The target is the sugar-specific transcriptional regulator TrmB from Halobacteria.

Target sequence: MSNDTAADSSSHGDREARRRWKDDRTTFQRVYDVMTGVTEPASASEVADRAACSPDGARNALTQLAELGIVDRRGSRPAEYRRNESYFEWKRVETLADDHTAAALRERLDDLLAEDADLQESFGVPDPDAVSVAPVEGGDHAAVHDRLESLSRWRTVRHDIELLQRAVSRAQARGRDETDLGASA

Starting minibinder sequence: GKEEIKKFIKELEILLKKAESGLFSFEYISPEFLSILSRAEFFLSENEGFKEDAQEIKEIRERFAQHEAGDLILYLIEQVIENLKEKL

The predicted pose of the binder on its target:
Amino acid sequence: MSNDTAADSSSHGDREARRRWKDDRTTFQRVYDVMTGVTEPASASEVADRAACSPDGARNALTQLAELGIVDRRGSRPAEYRRNESYFEWKRVETLADDHTAAALRERLDDLLAEDADLQESFGVPDPDAVSVAPVEGGDHAAVHDRLESLSRWRTVRHDIELLQRAVSRAQARGRDETDLGASA
Amino acid sequence: GKEEIKKFIKELEILLKKAESGLFSFEYISPEFLSILSRAEFFLSENEGFKEDAQEIKEIRERFAQHEAGDLILYLIEQVIENLKEKL
Repeated sequence: MSNDTAADSSSHGDREARRRWKDDRTTFQRVYDVMTGVTEPASASEVADRAACSPDGARNALTQLAELGIVDRRGSRPAEYRRNESYFEWKRVETLADDHTAAALRERLDDLLAEDADLQESFGVPDPDAVSVAPVEGGDHAAVHDRLESLSRWRTVRHDIELLQRAVSRAQARGRDETDLGASA
Repeated sequence: GKEEIKKFIKELEILLKKAESGLFSFEYISPEFLSILSRAEFFLSENEGFKEDAQEIKEIRERFAQHEAGDLILYLIEQVIENLKEKL
């Protein structure tokens, strides 16, 4: 992709960051990194390209990740892989609870709840699943696109609310556990 | 001028902090990243000495469209910021 920029040296920092990533991470770690961002099922060959490794290396890593439950494997001609959303949702909840107090998480949650309320008012329904988006033949396509973008944002807000609610609960439990960390077993 | 570039750097740094905090999902903040990157690309493409930086930003925007891993995209944005700071 950056072949056109190689002669200009404009991508020096880009090549350096990706080179550092490849130098610092094993094949397994690079495949893991790639799978955190894979939104559509991918073959081992497609993953190998993104992870800068051989197809066999990607397949071995993906097999291990699938055994651990981090990715899902489907099909067999060819096998396709995608991130296990339950695993990454759990990991996100744990990381949030590790990195933030329950109060900080509640503040973010309150912001999301306020945005959700504004979206409910804007769409006139209580739930994104109740929104009707009908095609308008010869009509205002820009308005349809704006509405679809707003709906996508609303679905993201609802999902983030669910995760933050879990993170608040987990941080509260962890905070009591962290207070007892100095006690010997 | 350089003041406008400093403003783009500030906007990107604010979004990077949000992304690194974990409090904002990548899906939640990515439209804001794309908006800033598009404005920065256009401004830099019109300025001598920054056309290469504009091309790097264009490539980052294209990676968004290909649904590349968010961590890699964030690394690339951080690198662009450092390159711009070195020119200021």

All structures and effects reported here come from computational prediction, not measurement.

The first candidate combines p.Tyr28Thr and p.Glu68Ser. Tyr28, in binder helix 2, lies against target Leu112, Glu115, Arg153 and Val157 and hydrogen-bonds to Glu115 and Arg153, while binder loop residue Glu68 only grazes target Gly37. The pair is expected to weaken binding greatly. No reliable binding mode emerges. Losing the large tyrosine side chain is a plausible cause, but the two effects cannot be separated.

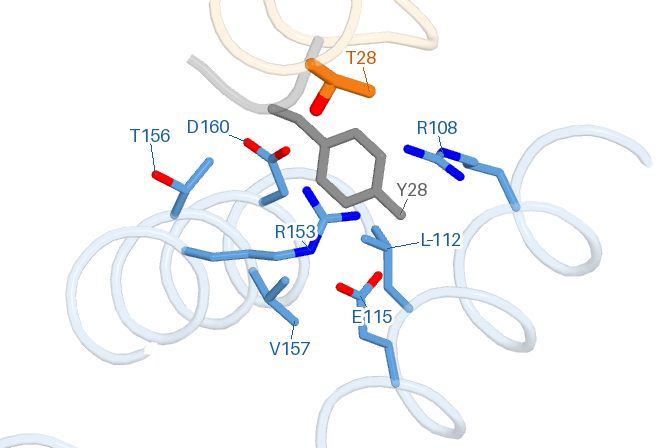
Close-up of p.Tyr28Thr, with the old side chain gray, the new one orange, and target residues including Leu112, Glu115 and Arg153 blue. Throughout, dashed lines are the polar contacts of just the one model drawn; the text goes by what most predictions agree on, which may be fewer bonds.

The substitution p.Glu56Arg reverses the charge of a helix 3 residue with no consistent target contact. Predicted binding after this change is sharply reduced. The binder shifts, and its Arg56 hydrogen-bonds to the backbone of target Ser9. New contacts here and elsewhere do not explain the loss, although added positive charge may be unwelcome near the target's arginine-rich N-terminal helix.

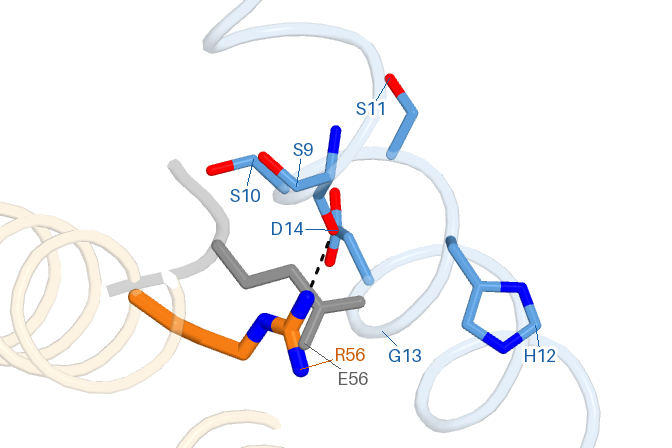
The p.Glu56Arg site with target residues Ser9 through Asp14.

In p.Leu23Phe, an aromatic ring replaces a loop leucine that rests on target His100 and Arg108 and makes a backbone hydrogen bond to Arg108. The prediction places it below the best design so far, still the starting sequence. Binder Phe23 also reaches target Ala104 and Leu105 but loses the hydrogen bond, suggesting that the ring displaces the loop backbone.

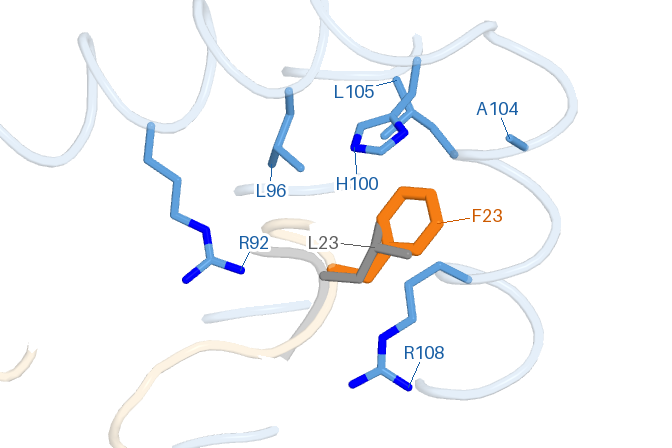
Close-up of p.Leu23Phe among target His100, Ala104, Leu105 and Arg108.

The neighboring p.Gly22Val alters a loop glycine whose backbone hydrogen-bonds to target Arg92. It is a large predicted loss for binding. The binder can no longer be placed with confidence, possibly because a β-branched side chain restricts the backbone shape this loop needs.

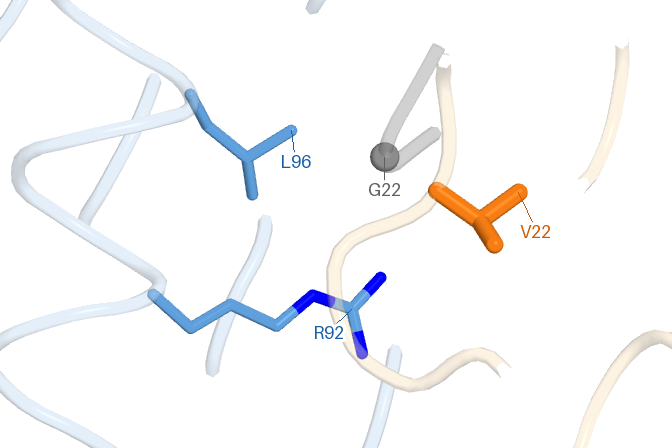
The p.Gly22Val variant laid onto the earlier design's pose, with target Arg92 and Leu96.

In helix 3, p.Arg63Glu replaces an arginine that sits close to the likewise positive target Arg18. This variant is predicted to gain affinity for the target. Binder Glu63 forms salt bridges with target Arg18 and Arg50, and elsewhere binder Gln79 gains a hydrogen bond to target Arg20. Turning repulsion into attraction is the likely reason, and the substitution is carried forward.

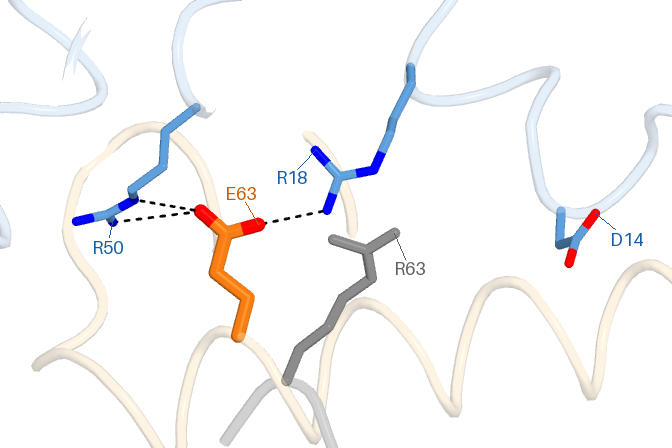
Close-up of p.Arg63Glu with target Asp14, Arg18 and Arg50.

The next candidate pairs p.Leu23Lys, at the leucine touching target His100 and Arg108, with p.Glu86Lys, at a helix 4 glutamate salt-bridged to target Arg20. Applied to this binder, the pair is predicted to be highly detrimental to binding. No dependable complex results. Each lysine brings positive charge toward a target arginine, so either or both could be responsible.

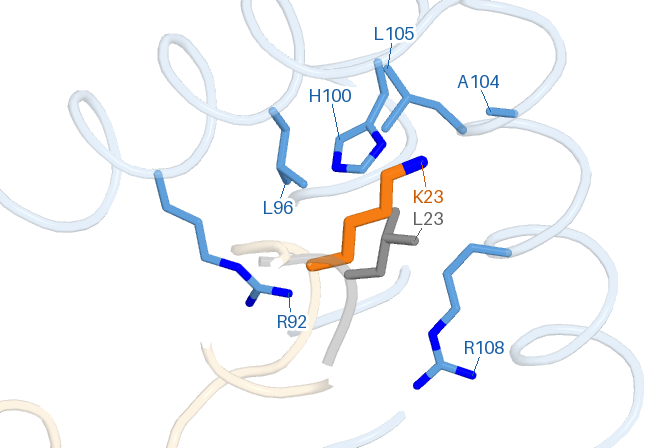
The p.Leu23Lys substitution laid onto the earlier design's pose, with target His100, Leu105 and Arg108.

With p.Leu23Asp, the same leucine on target His100 and Arg108 becomes short and acidic. This is expected to weaken binding severely. Binder Asp23 keeps the backbone bond to target Arg108 and hydrogen-bonds to His100, but the nonpolar packing disappears. The site appears to need a hydrophobic side chain despite the basic residues around it.

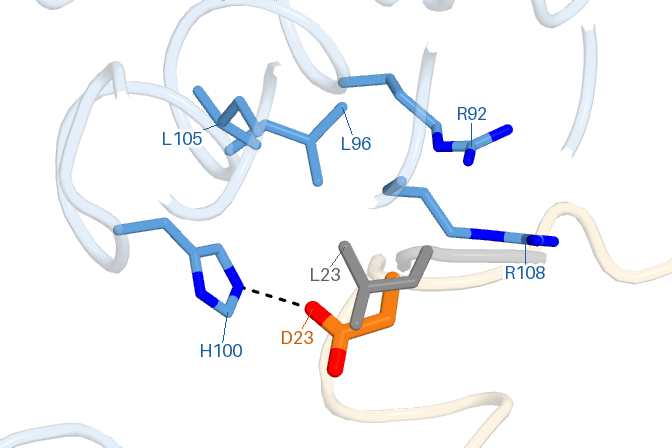
Close-up of p.Leu23Asp with target Arg92, His100 and Arg108.

The substitution p.Glu56Trp replaces a glutamate that, in the best design so far, contacts target Asp14, Arg15 and Ala17 and hydrogen-bonds to the backbone of Ala17 and Arg18. Modelled binding afterward is essentially unchanged. Binder Trp56 lies against target Gly13 and Asp14, which may offset the lost hydrogen bonds and some lost packing by binder Asp71, Leu72 and Tyr75. The glutamate is retained.

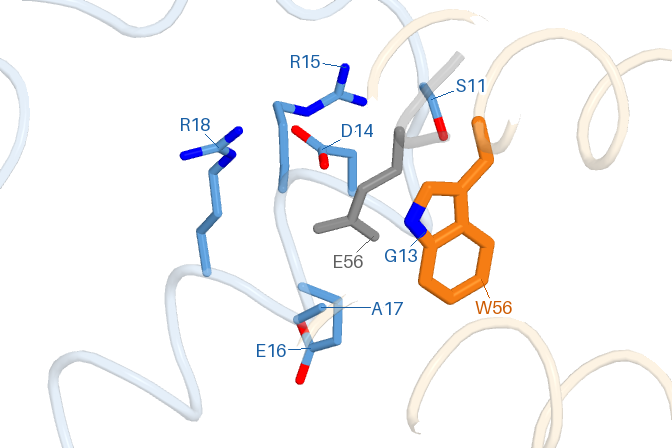
The p.Glu56Trp site with target Gly13, Asp14, Ala17 and Arg18.

Another candidate joins p.Tyr28Phe, which removes the hydroxyl from the tyrosine bonded to target Glu115 and Arg153, with p.Leu76Val, which shortens a helix 4 leucine touching target Ala17 and Arg18. The prediction places it far below the best design so far. The binder moves: its Phe28 contacts target Leu112, Arg153 and Thr156 without hydrogen bonds, and its Val76 reaches only target Ala17. The missing bonds, the thinner helix 4 packing or both may be the cause.

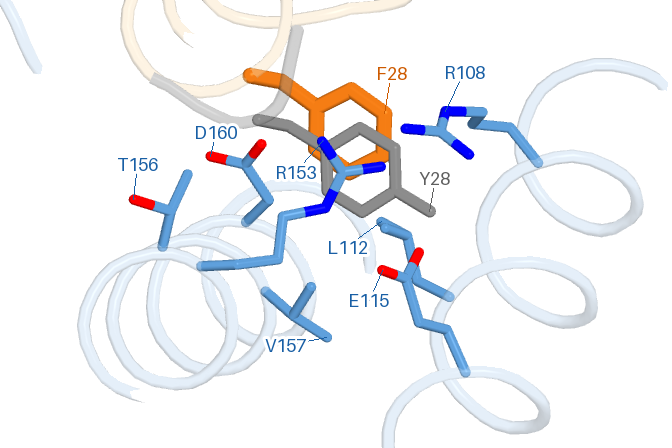
Close-up of p.Tyr28Phe with target Leu112, Glu115, Arg153 and Thr156.

The substitutions p.Gly22Asn and p.Glu52His change the glycine bonded to target Arg92 and a helix 3 glutamate resting on target Gly13. Together they are computed to be roughly binding-neutral, and neither is kept. Binder Asn22 preserves the backbone bond and touches target Arg92 and Leu96, while binder His52 adds a hydrogen bond to target Asp14. Asparagine readily adopts glycine-like backbone conformations, which may explain why it is tolerated where valine is not.

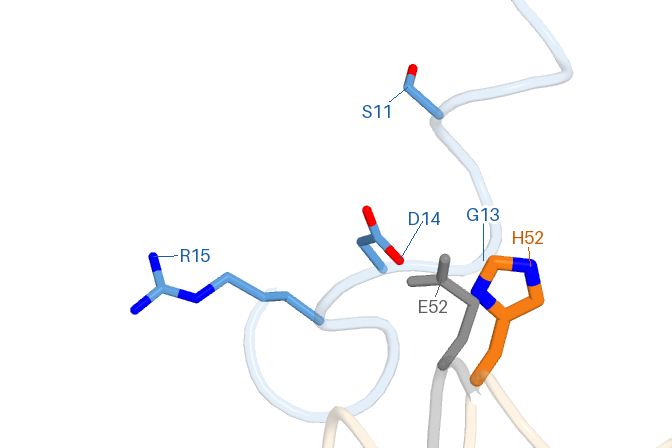
The p.Glu52His site with target Ser11, Gly13, Asp14 and Arg15.

In the loop before helix 4, p.Glu68Pro replaces a glutamate that now shares a backbone hydrogen bond with target Gly37, touches Thr39 and forms a salt bridge with Arg83. The variant is predicted to gain affinity. Binder Pro68 contacts only target Gly37, but the binder repositions so that its Ile60 meets target Asp14, its Ala69 meets target Asp33, and its Gly70 pairs backbone to backbone with that same Asp33. Proline may stiffen the loop in a shape that suits this arrangement. It is carried forward alongside Glu63.

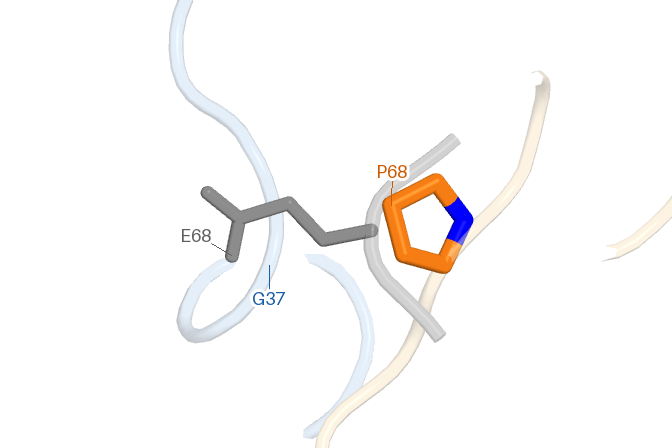
Close-up of p.Glu68Pro and target Gly37, with the old binder laid onto the new pose.

The substitution p.Gly22Glu adds an acidic side chain to the glycine that bonds to target Arg92. Applied to this binder, it is predicted to be strongly detrimental to binding. The backbone bond survives, but the recently gained contacts of binder Ile60, Ala69 and Gly70 vanish, and binder Glu59 approaches the like-charged target Asp14. Glutamate may distort the loop enough to disturb distant parts of the interface.

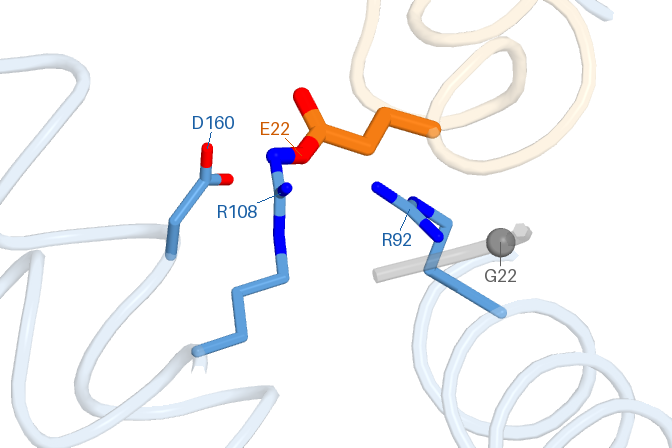
Close-up of p.Gly22Glu with target Arg92, Arg108 and Asp160, the old binder laid onto the new pose.

With p.Glu56Leu, a nonpolar residue replaces a glutamate that currently hydrogen-bonds to the backbone of target Gly13. This is expected to weaken binding. Binder Leu56 settles against target Ala17 in a shifted complex that also lacks those Ile60, Ala69 and Gly70 contacts. Since tryptophan is tolerated in an earlier background, the shift is a likelier cause than the loss of charge itself.

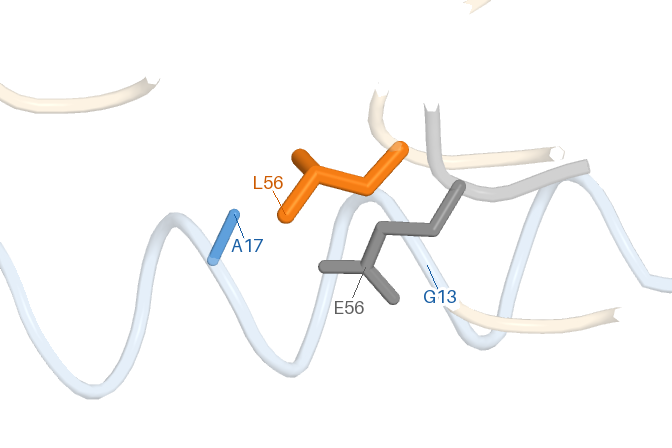
Close-up of p.Glu56Leu with target Gly13 and Ala17, the old binder laid onto the new pose.

A further candidate combines p.Ser25Asp, at a loop serine hydrogen-bonded to target Asp160, with p.Glu56Lys, at the glutamate bonded to target Gly13. Predicted binding after these substitutions is greatly reduced. No convincing placement is found. Binder Asp25 would face another acid, and Lys56 repeats the positive charge of the earlier arginine, so both may contribute.

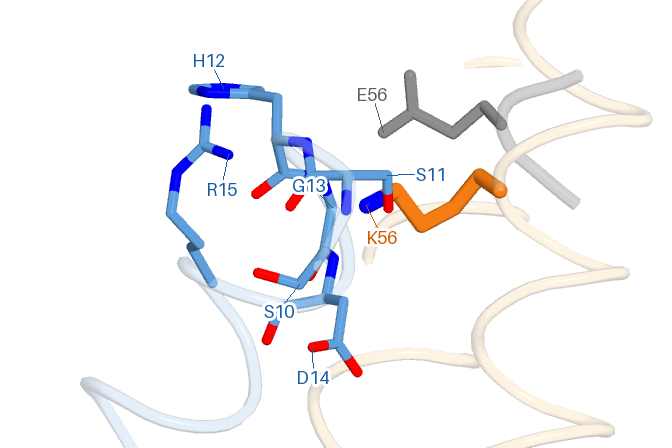
The p.Glu56Lys substitution laid onto the earlier design's pose, with target Ser10 through Arg15.

In helix 2, p.Glu27Lys reverses the charge of a glutamate salt-bridged to target Arg83. The computation places it below the best design so far. Binder Lys27 lies against target Thr156 instead, and the binder shifts, gaining contacts with target Arg15 but giving up those of its Ile60, Ala69 and Gly70 with target Asp14 and Asp33. The salt bridge probably helps hold the binder's orientation.

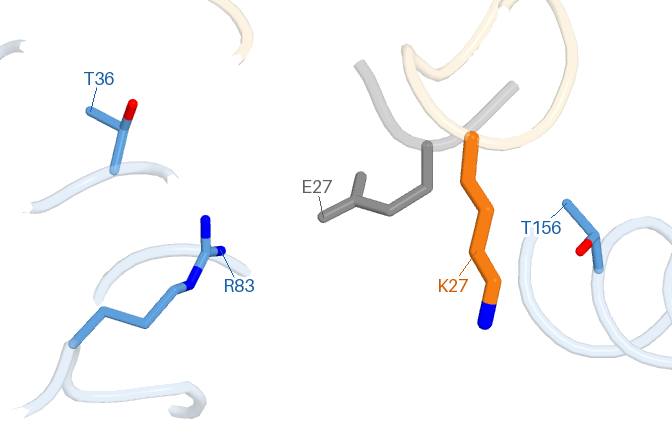
The p.Glu27Lys site with target Thr36, Arg83 and Thr156.

The substitutions p.Pro31Gln and p.Asp71Asn come together. Binder Pro31, in helix 2, has no stable target contact, while binder loop residue Asp71 forms a salt bridge with target Arg25 but lies near the like-charged Asp33. The pair is a predicted gain for binding, and both are carried forward. Binder Gln31 hydrogen-bonds to target Ser152, Arg153 and Thr156, and binder Asn71 hydrogen-bonds to target Asp33 while still touching Arg25. Binder Glu32 and Glu82 gain salt bridges to target Arg153 and Arg20, respectively. Both the new polar network and the relief of repulsion plausibly help, although neither is isolated.

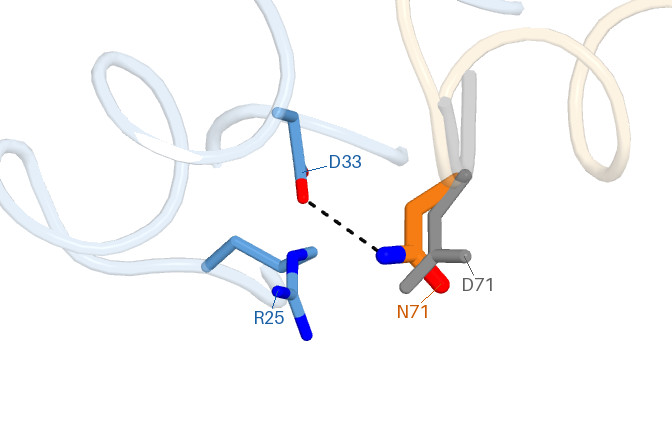
Close-up of p.Asp71Asn with target Arg25 and Asp33.

In p.Leu23Ile, an isomer replaces the leucine that contacts target His100 and Arg108 and now makes backbone bonds to Arg92 and Arg108. The variant is predicted to keep about the affinity of the best design so far, and is not adopted. Binder Ile23 adds packing against target Ala104 and Leu105 but loses the bond to Arg108. A medium-sized aliphatic side chain seems to suffice, although the contacts alone do not clearly explain why phenylalanine fares worse.

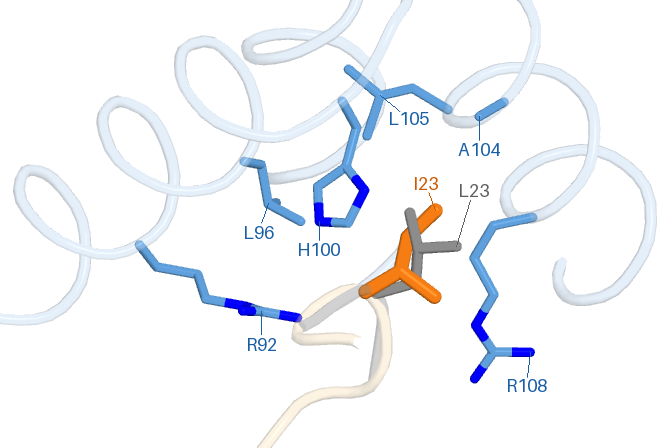
The p.Leu23Ile site with target His100, Ala104, Leu105 and Arg108.

The substitution p.Tyr28Leu removes the tyrosine that lies against target Leu112, Glu115 and Arg153 and hydrogen-bonds to the latter two. Applied to this binder, it is predicted to be about neutral for binding, and the tyrosine stays. Binder Leu28 contacts target Arg153 and Thr156 without hydrogen bonds. The tyrosine's bonds thus appear dispensable here, perhaps because binder Gln31 and Glu32 now also hold target Arg153. The earlier losses with threonine and phenylalanine may reflect either the absence of that support or their accompanying substitutions.

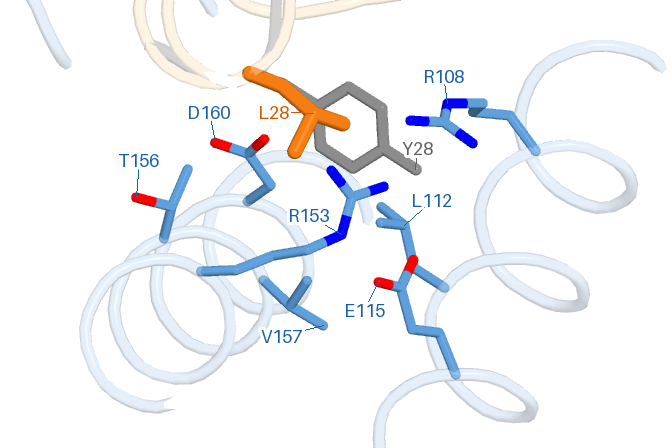
Close-up of p.Tyr28Leu with target Leu112, Glu115, Arg153 and Thr156.

The best design overall carries p.Pro31Gln, p.Arg63Glu, p.Glu68Pro and p.Asp71Asn. It is predicted to bind far better than the starting sequence, and its interface is modelled with confidence.

Final sequence: GKEEIKKFIKELEILLKKAESGLFSFEYISQEFLSILSRAEFFLSENEGFKEDAQEIKEIREEFAQHPAGNLILYLIEQVIENLKEKL

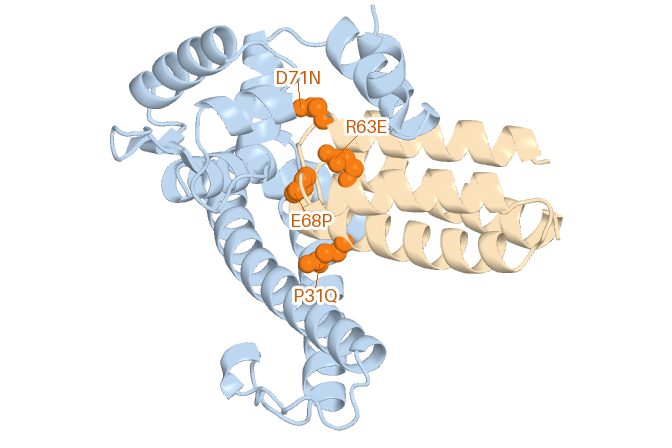
The whole final complex, with the target pale blue, the binder pale orange and the side chains that differ from the start as orange spheres.

The predictions favor a binder that engages two regions of TrmB. In the first, binder loop residues 21 to 24 make backbone hydrogen bonds to target Arg92, His100 and Arg108, and binder Ser25 bonds to target Asp160. This loop does best with glycine or possibly asparagine at position 22 and with leucine or isoleucine at 23. In the adjoining helix, the favored residues are an acid at 27 for target Arg83, tyrosine at 28 (or leucine in the final background), and probably glutamine at 31 for target Ser152, Arg153 and Thr156.

In the second region, binder helices 3 and 4 cover the target's N-terminal helix, with Ile60, Leu72, Tyr75 and Leu76 supplying packing. The predictions favor glutamate at binder position 63 facing target Arg18, proline at 68, and probably a neutral amide at 71 beside target Asp33. No replacement tried improves on binder Glu56.

The predictions disfavor positive charge at binder positions 27, 56 and 63, valine or glutamate at 22, and a charged residue or phenylalanine at 23. Extra local contacts are not enough on their own, as several candidates gain them yet fare worse while losing the hold of binder Ile60 and Gly70 on target Asp14 and Asp33.